# Designing a minibinder for a flavin reductase like protein

The target is a flavin reductase like domain-containing protein from Erwiniaceae.

Target sequence: MTRNAFIHALESGVTGINIIATAGSAGRAGAVVDTLTSVSADRKLLMICLHRDHPLCPIIEENRRFSINVLSEMQKPIAQAFSGPDAQKEGFERGHWTESAAGNLLLHGAIAGFDCQLYHQLALDSHVLLVGEVQTVHRHPGMPLAKQARHYVLIQRDQP

Starting binder: MDEFESEFERFQKLKQAMQKEVKEKIEKEFKKKGFSDEEIQQFLAAADKIANKIAAKMLAEQN

A model of the two together, with the target as the first chain:
């Protein structure tokens, strides 16, 4: 193992798997993200972070919108497609995507879908913080797709 | 200093630099728009939750 013990310890927690997607005048694009957090429930704001050179950054900036799709355990192939070669073709072909009223692409079967307008973009030296204002939320029953220590893991609910 | 302590110091420096930059930009931009101090703290708290993940990714990219 070439990784140091400190970074390995930081990765010990369980992380859900999300797909950010955008569509509009700059075209469609998508990627796996794991930096989603809530900013304000009252204002319906979410925040994500991308490396400043990420190809999605200029596309989202032009489209002024994005969706966040929280994957179910049954959607691992979609996450793998967006993480592999030819991601933009394979990721969108592997899933069933529909256009929302706001013009975003939403993934059918995701346990949560956040249909967002771009509220703020905050450029840092190495990263961009994207704040989305949630227009609508979509829900689907299911167990979440998850990773722990870079491995896909199964989540089982505690006793009924 | 052993390798673990050096990595921890690098992690903390990366995280603190990001936190400082975020705080300065959020306070400047959001004060001009009339956001309350409480609302600004909500944005800063959200950014702190992300900062650990980003600092870890930046450290891993250096190795």
């Amino acid at each position: 193992m070439t990784r140091n013990a400190f970074i390995h310890a930081l990765e010990s927690g369980v992380t859900g798997i999300n797909i950010i997607a955008t569509a509009g005048s700059a075209g469609r694009a998508g990627a796996v993200v794991d930096t989603l957090t809530s900013v304000s429930a009252d204002r319906k704001l979410l925040m994500i972070c991308l490396h400043r050179d990420h190809p999605l950054c200029p596309i989202i900036e032009e489209n002024r919108r994005f969706s966040i799709n929280v994957l179910s355990e049954m959607q691992k192939p979609i996450a793998q497609a967006f993480s592999g070669p030819d991601a933009q073709k394979e990721g969108f072909e592997r899933g069933h995507w529909t256009e929302s009223a706001a013009g975003n692409l939403l993934l059918h079967g995701a346990i949560a879908g956040f249909d967002c307008q771009l509220y703020h973009q905050l450029a840092l030296d190495s990263h961009v913080l994207l704040v989305g204002e949630v227009q609508t939320v979509h829900r689907h029953p299911g167990m979440p797709l998850a990773k722990q220590a870079r491995h896909y893991v199964l989540i089982q609910r505690d006793q009924p | 200093m052993d390798e673990f302590e050096s990595e921890f110091e690098r992690f903390q420096k990366l995280k603190q630099a990001m936190q400082k930059e975020v705080k300065e930009k959020i306070e400047k931009e959001f004060k001009k728009k009339g956001f309350s101090d409480e609302e600004i703290q909500q944005f800063l708290a959200a950014a702190d939750k992300i900062a650990n993940k980003i600092a870890a990714k930046m450290l891993a990219e250096q190795n």

All structures here are computed, and so is every verdict on whether a swap helps, harms or maintains binding; nothing is measured.

## The core between the helices and its margins

What does M18Q/F30T, in the binder's first helix, do to the starting design?

The pair is predicted to bind worse, so the start remains the baseline. M18 rests against target H127, whereas Q18 only grazes target L124 and S126. F30 covers target H120, but T30 finds no lasting partner. Trading hydrophobic surface for polar groups probably costs packing, though either swap could be responsible.

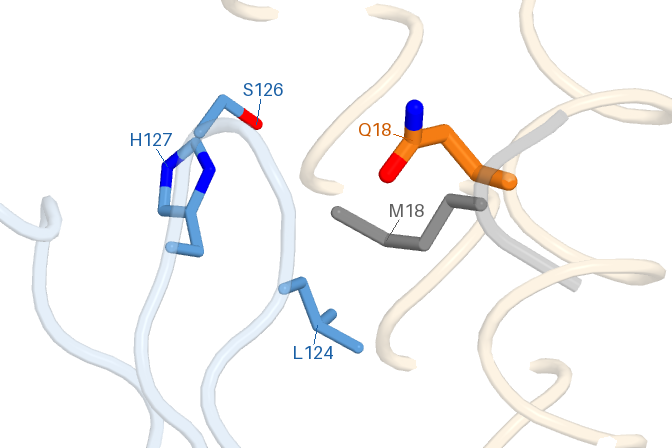
M18Q near target L124, S126 and H127, with the old side chain gray, the new one orange and target residues blue. Each close-up shows one of several predicted models, with close polar atoms joined by dashes; the text follows the consensus of the predictions, so the two can differ.

How does A47M, in the binder's second helix, compare?

Predicted binding is about the same, and the baseline stays. The alanine skims the target's M47, while the longer methionine reaches target L129. Contacts with target F6, L10 and L124 are lost elsewhere, perhaps offsetting the gain.

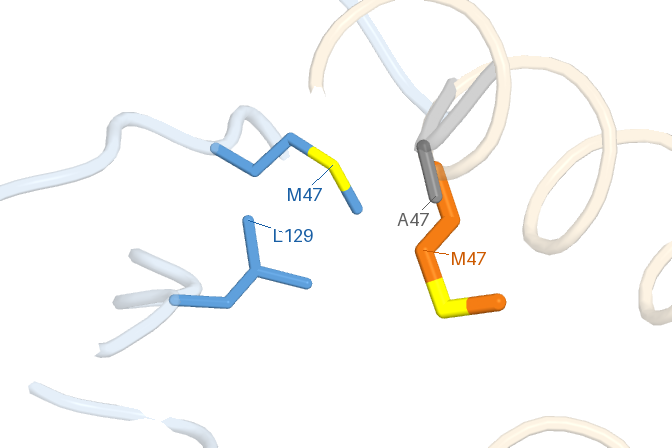
A47M with target M47 and L129.

What happens with I26F/K57R, one swap in each helix?

The modelled interaction gets stronger, and this becomes the baseline. I26 meets only target L122, while the broader F26 ring also reaches target H120 and L129. R57 keeps the salt bridge that K57 makes with target D34. Wider hydrophobic coverage is one possible explanation, but the swaps arrive together.

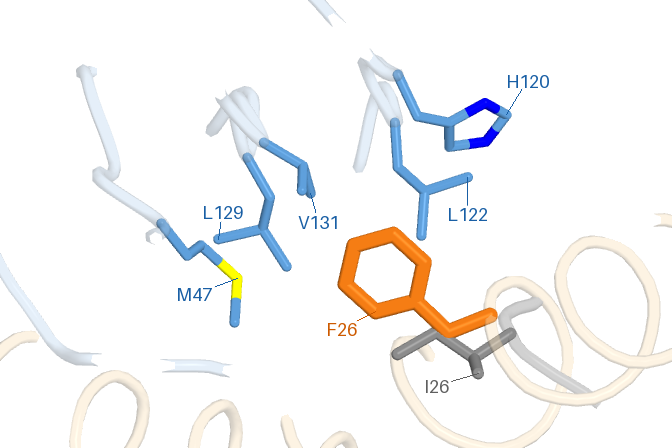
I26F among target M47, H120, L122, L129 and V131.

What follows from F26L on this new baseline?

The calculation sees little difference, and F26 is retained. Leucine keeps target L122 but gives up H120 and L129, while binder E29 and K33 gain hydrogen bonds to target H120. The ring thus appears dispensable, which cautions against crediting it alone for the previous round.

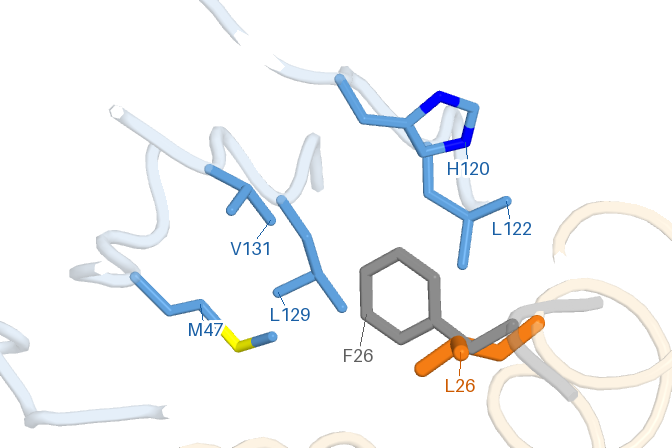
F26L among target M47, H120, L122, L129 and V131.

How does the binder fare with E21N/K49I?

It is predicted to bind more weakly, and the pair is dropped. E21 lies against target L124 and D125 and hydrogen bonds to the D125 backbone, despite their like charges. The shorter N21 scarcely reaches either. Binder position 49 only brushes target T37, before and after. Lost contact at 21 may matter, but K49I could contribute.

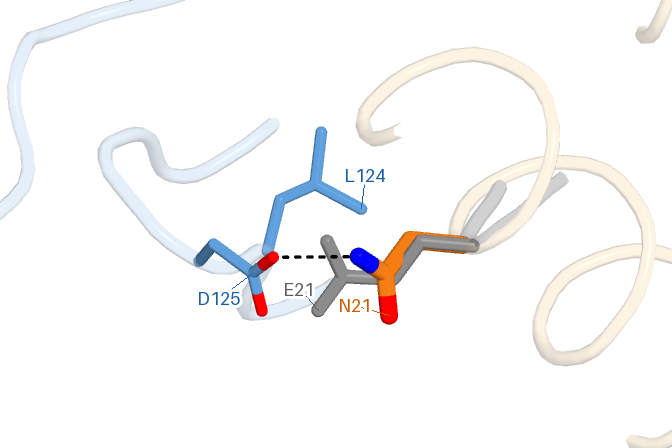
E21N beside target L124 and D125.

And with E21T/I54V?

Expected affinity hardly moves, so the baseline holds. T21 loses the hydrogen bond and the nearby like charge of target D125, but stays against target L124. V54, like isoleucine, contacts target C49 and H127. Taken with the previous round, this suggests that touching L124 may matter more than the hydrogen bond.

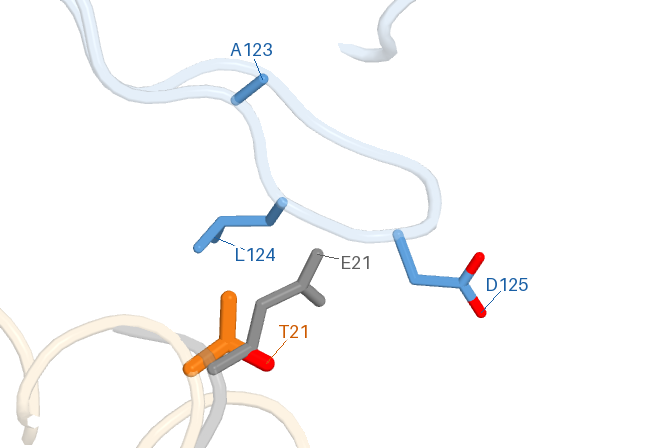
E21T beside target A123, L124 and D125.

What is the effect of E7A in the first helix with F35E in the connecting loop?

Predicted binding is essentially unchanged, and neither swap is kept. A7 still touches target R3 but loses the salt bridge to it and the contact with target F6. F35 leans on target R43, L45 and Y119, whereas E35 forms a salt bridge with R43 and a hydrogen bond to Y119. This edge seems to accept either hydrophobic or polar partners.

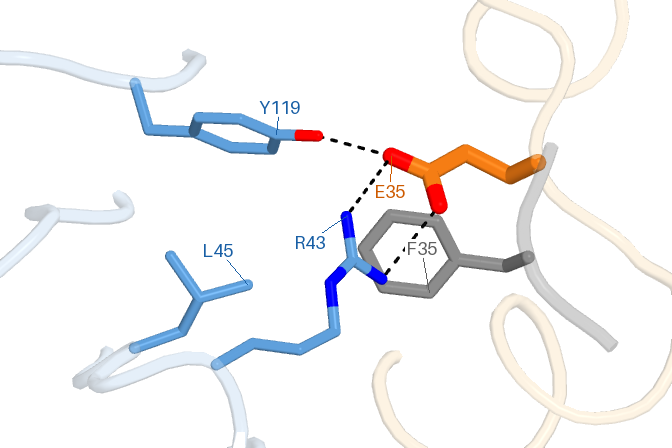
F35E with target R43, L45 and Y119.

Where does F26P/I54S leave the design?

It is strongly disfavored by the calculation and discarded. Of the phenylalanine's partners, P26 keeps only target L122. So does the tolerated leucine, but proline also tends to disrupt helices. S54 hydrogen bonds to target H127 but loses target C49. Helix strain, lost hydrophobic packing or both could explain the drop.

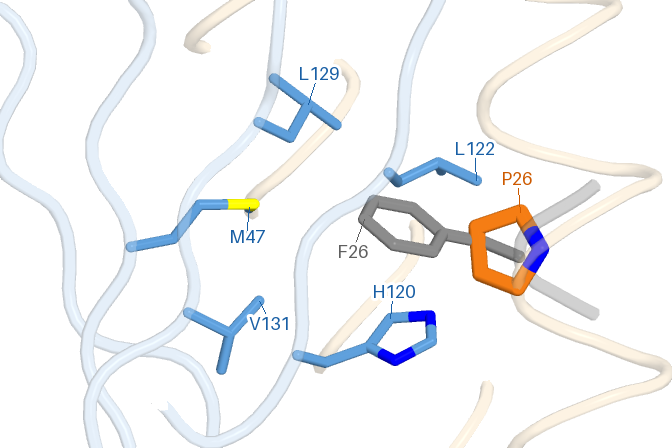
F26P among target M47, H120, L122, L129 and V131.

What does K33L do near the end of the first helix?

The modelled interaction stays about as strong, leaving the baseline in place. K33 lies along target Y119 and H120, and leucine retains Y119. The lysine's charge appears unnecessary here.

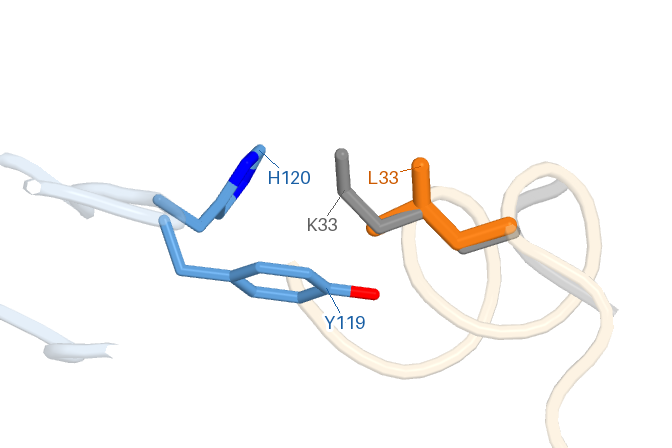
K33L beside target Y119 and H120.

How does E7A/I54L turn out?

This pair is neither favored nor disfavored, and is not carried forward. A7 touches target R3 and F6 without the glutamate's salt bridge. L54 preserves the contacts with target C49 and H127. With valine also tolerated, binder position 54 seems to accept several aliphatic shapes.

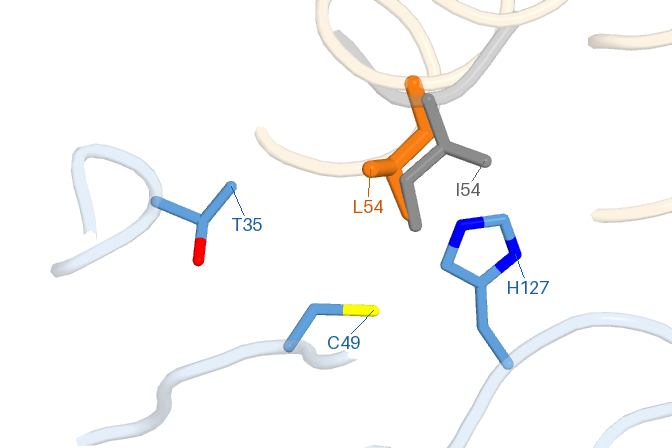
I54L with target T35, C49 and H127.

What comes of F26Y/I54N?

The design is predicted to bind far worse, and the baseline stands. Y26 has no stable target contact, perhaps because its hydroxyl fits poorly where phenylalanine sits. N54, like serine, hydrogen bonds to target H127 and loses target C49. Both polar replacements at 54 accompany large losses, but each comes with a swap at 26, so the cause is not isolated.

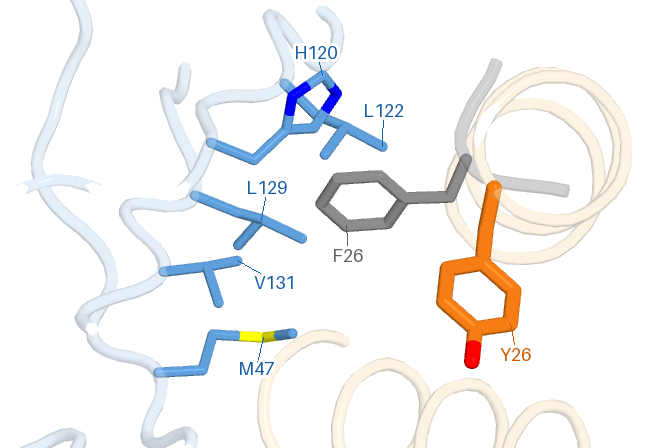
F26Y among target M47, H120, L122, L129 and V131.

What about E29M/K33A, on neighboring turns of the first helix?

These swaps are expected to reduce affinity and are left behind. M29 touches target H120 as the glutamate does, but A33 reaches neither target Y119 nor H120, and binder F30 also loses H120. Since leucine is tolerated at 33, side-chain length may matter there, although E29M could share the blame.

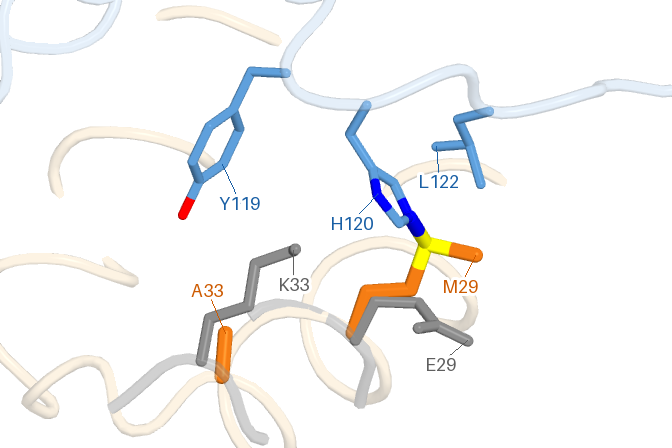
K33A and E29M near target Y119, H120 and L122.

## The target's N-terminal helix and central strands

What does R10Q/N52F change?

The binder is predicted to bind more tightly, and this is the new baseline. Neither R10 nor Q10 contacts the target consistently. N52 has no regular partner either, but F52 settles against target L10. That new hydrophobic contact is a plausible cause, though removing a positive charge that sometimes approaches target R3 could also help.

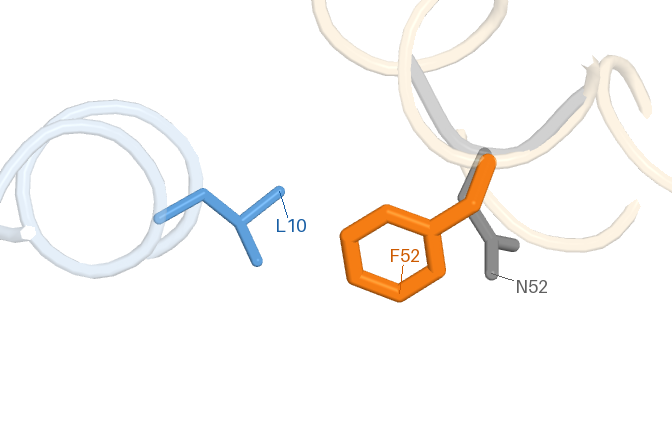
N52F with target L10.

How does the calculation treat E7W/I50T?

The modelled interaction gets much weaker, so the pair is rejected. W7 touches target F6 but loses the glutamate's hydrogen bonds to the backbone of target N4 and F6. I50 nestles among target T37, M47, I48, C49 and L129, whereas T50 hydrogen bonds to T37 and otherwise keeps only M47 and C49. The binder also moves on the target. A polar residue in this largely hydrophobic site is a likely problem, but the bulky tryptophan may be another.

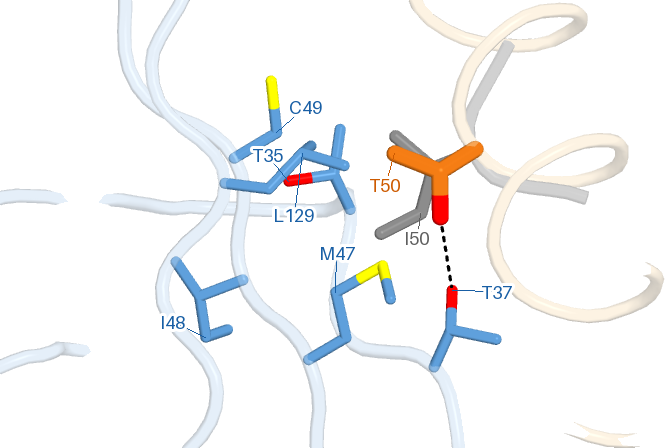
I50T among target T35, T37, M47, I48, C49 and L129.

What results from E7A/A46L?

Predicted affinity is about level, and the baseline is unchanged. A7 gives up the backbone hydrogen bonds and touches only target R3, so those bonds seem expendable. A46 fits against target V39 and M47, while L46 merely skirts target T37 and S38. The extra bulk brings no evident benefit.

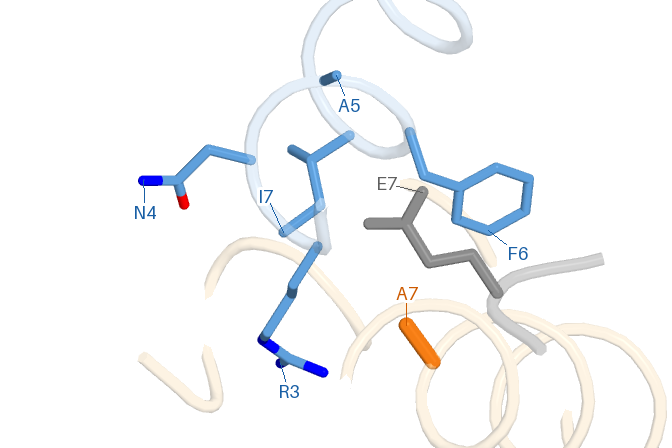
E7A near target R3, N4, A5, F6 and I7.

What does F43Y do in the binder's second helix?

It is favored by the calculation and joins the baseline. F43 contacts target V39, L45, Y119 and V131. Tyrosine keeps V39 and V131 but exchanges the others for target H120, which it both touches and hydrogen bonds to. This swap stands alone, so the gain is its own, probably because the hydroxyl finds a partner while the ring stays packed.

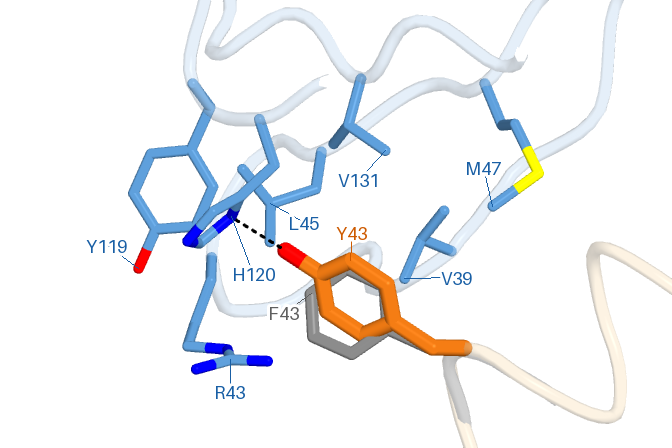
F43Y among target V39, R43, L45, M47, Y119, H120 and V131.

How does F4Y/A56T compare with that baseline?

It is predicted to bind worse and is not adopted. Y4 touches target F6 just as F4 does, and T56 meets target L10 more fully than alanine. These contacts do not explain the decline. Elsewhere, binder I50, L59 and N63 lose target L129, F6 and I7 respectively, which may reflect a subtle change in fit.

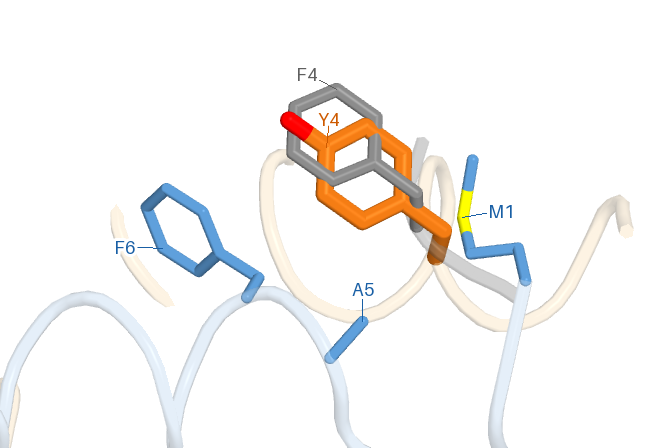
F4Y near target M1, A5 and F6.

## What this target wants

The best design carries R10Q/I26F/F43Y/N52F/K57R. It is predicted to bind far better than the start, and its modelled interface is a confident one.

Its sequence: MDEFESEFEQFQKLKQAMQKEVKEKFEKEFKKKGFSDEEIQQYLAAADKIAFKIAARMLAEQN

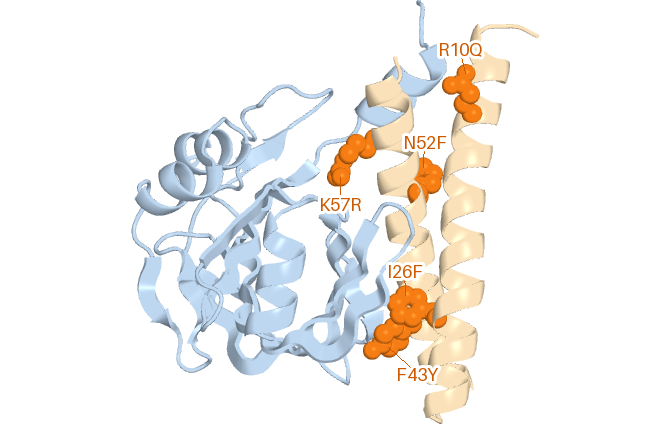
The final complex, with the target pale blue, the binder pale orange and side chains that differ from the start as orange spheres.

The predictions favor a hydrophobic core against the target's strands. That means isoleucine at binder position 50, an aliphatic residue at 54 facing target C49 and H127, and phenylalanine or leucine at 26 against target L122. The best-isolated gain is tyrosine at binder position 43, which combines packing with a hydrogen bond to target H120.

A second hydrophobic patch, target F6, I7 and L10, is covered by binder F4, F8, F11, F52 and L59. Around the core, the favored design keeps binder M18 and E21 against target L124 and F30 against target H120, while binder E39 and R57 form salt bridges with target R43 and D34. Binder positions 35, 46 and 47 tolerate the alternatives tried, as does 7 with alanine.

The calculations most disfavor designs with polar residues at binder positions 50 or 54, proline or tyrosine at 26, or tryptophan at 7, and plainly disfavor those that lose contact at 18, 21, 30 or 33. All these warnings come from paired swaps, so individual blame is uncertain. Overall, the predictions favor hydrogen bonds that add to hydrophobic packing in the core over those that replace it.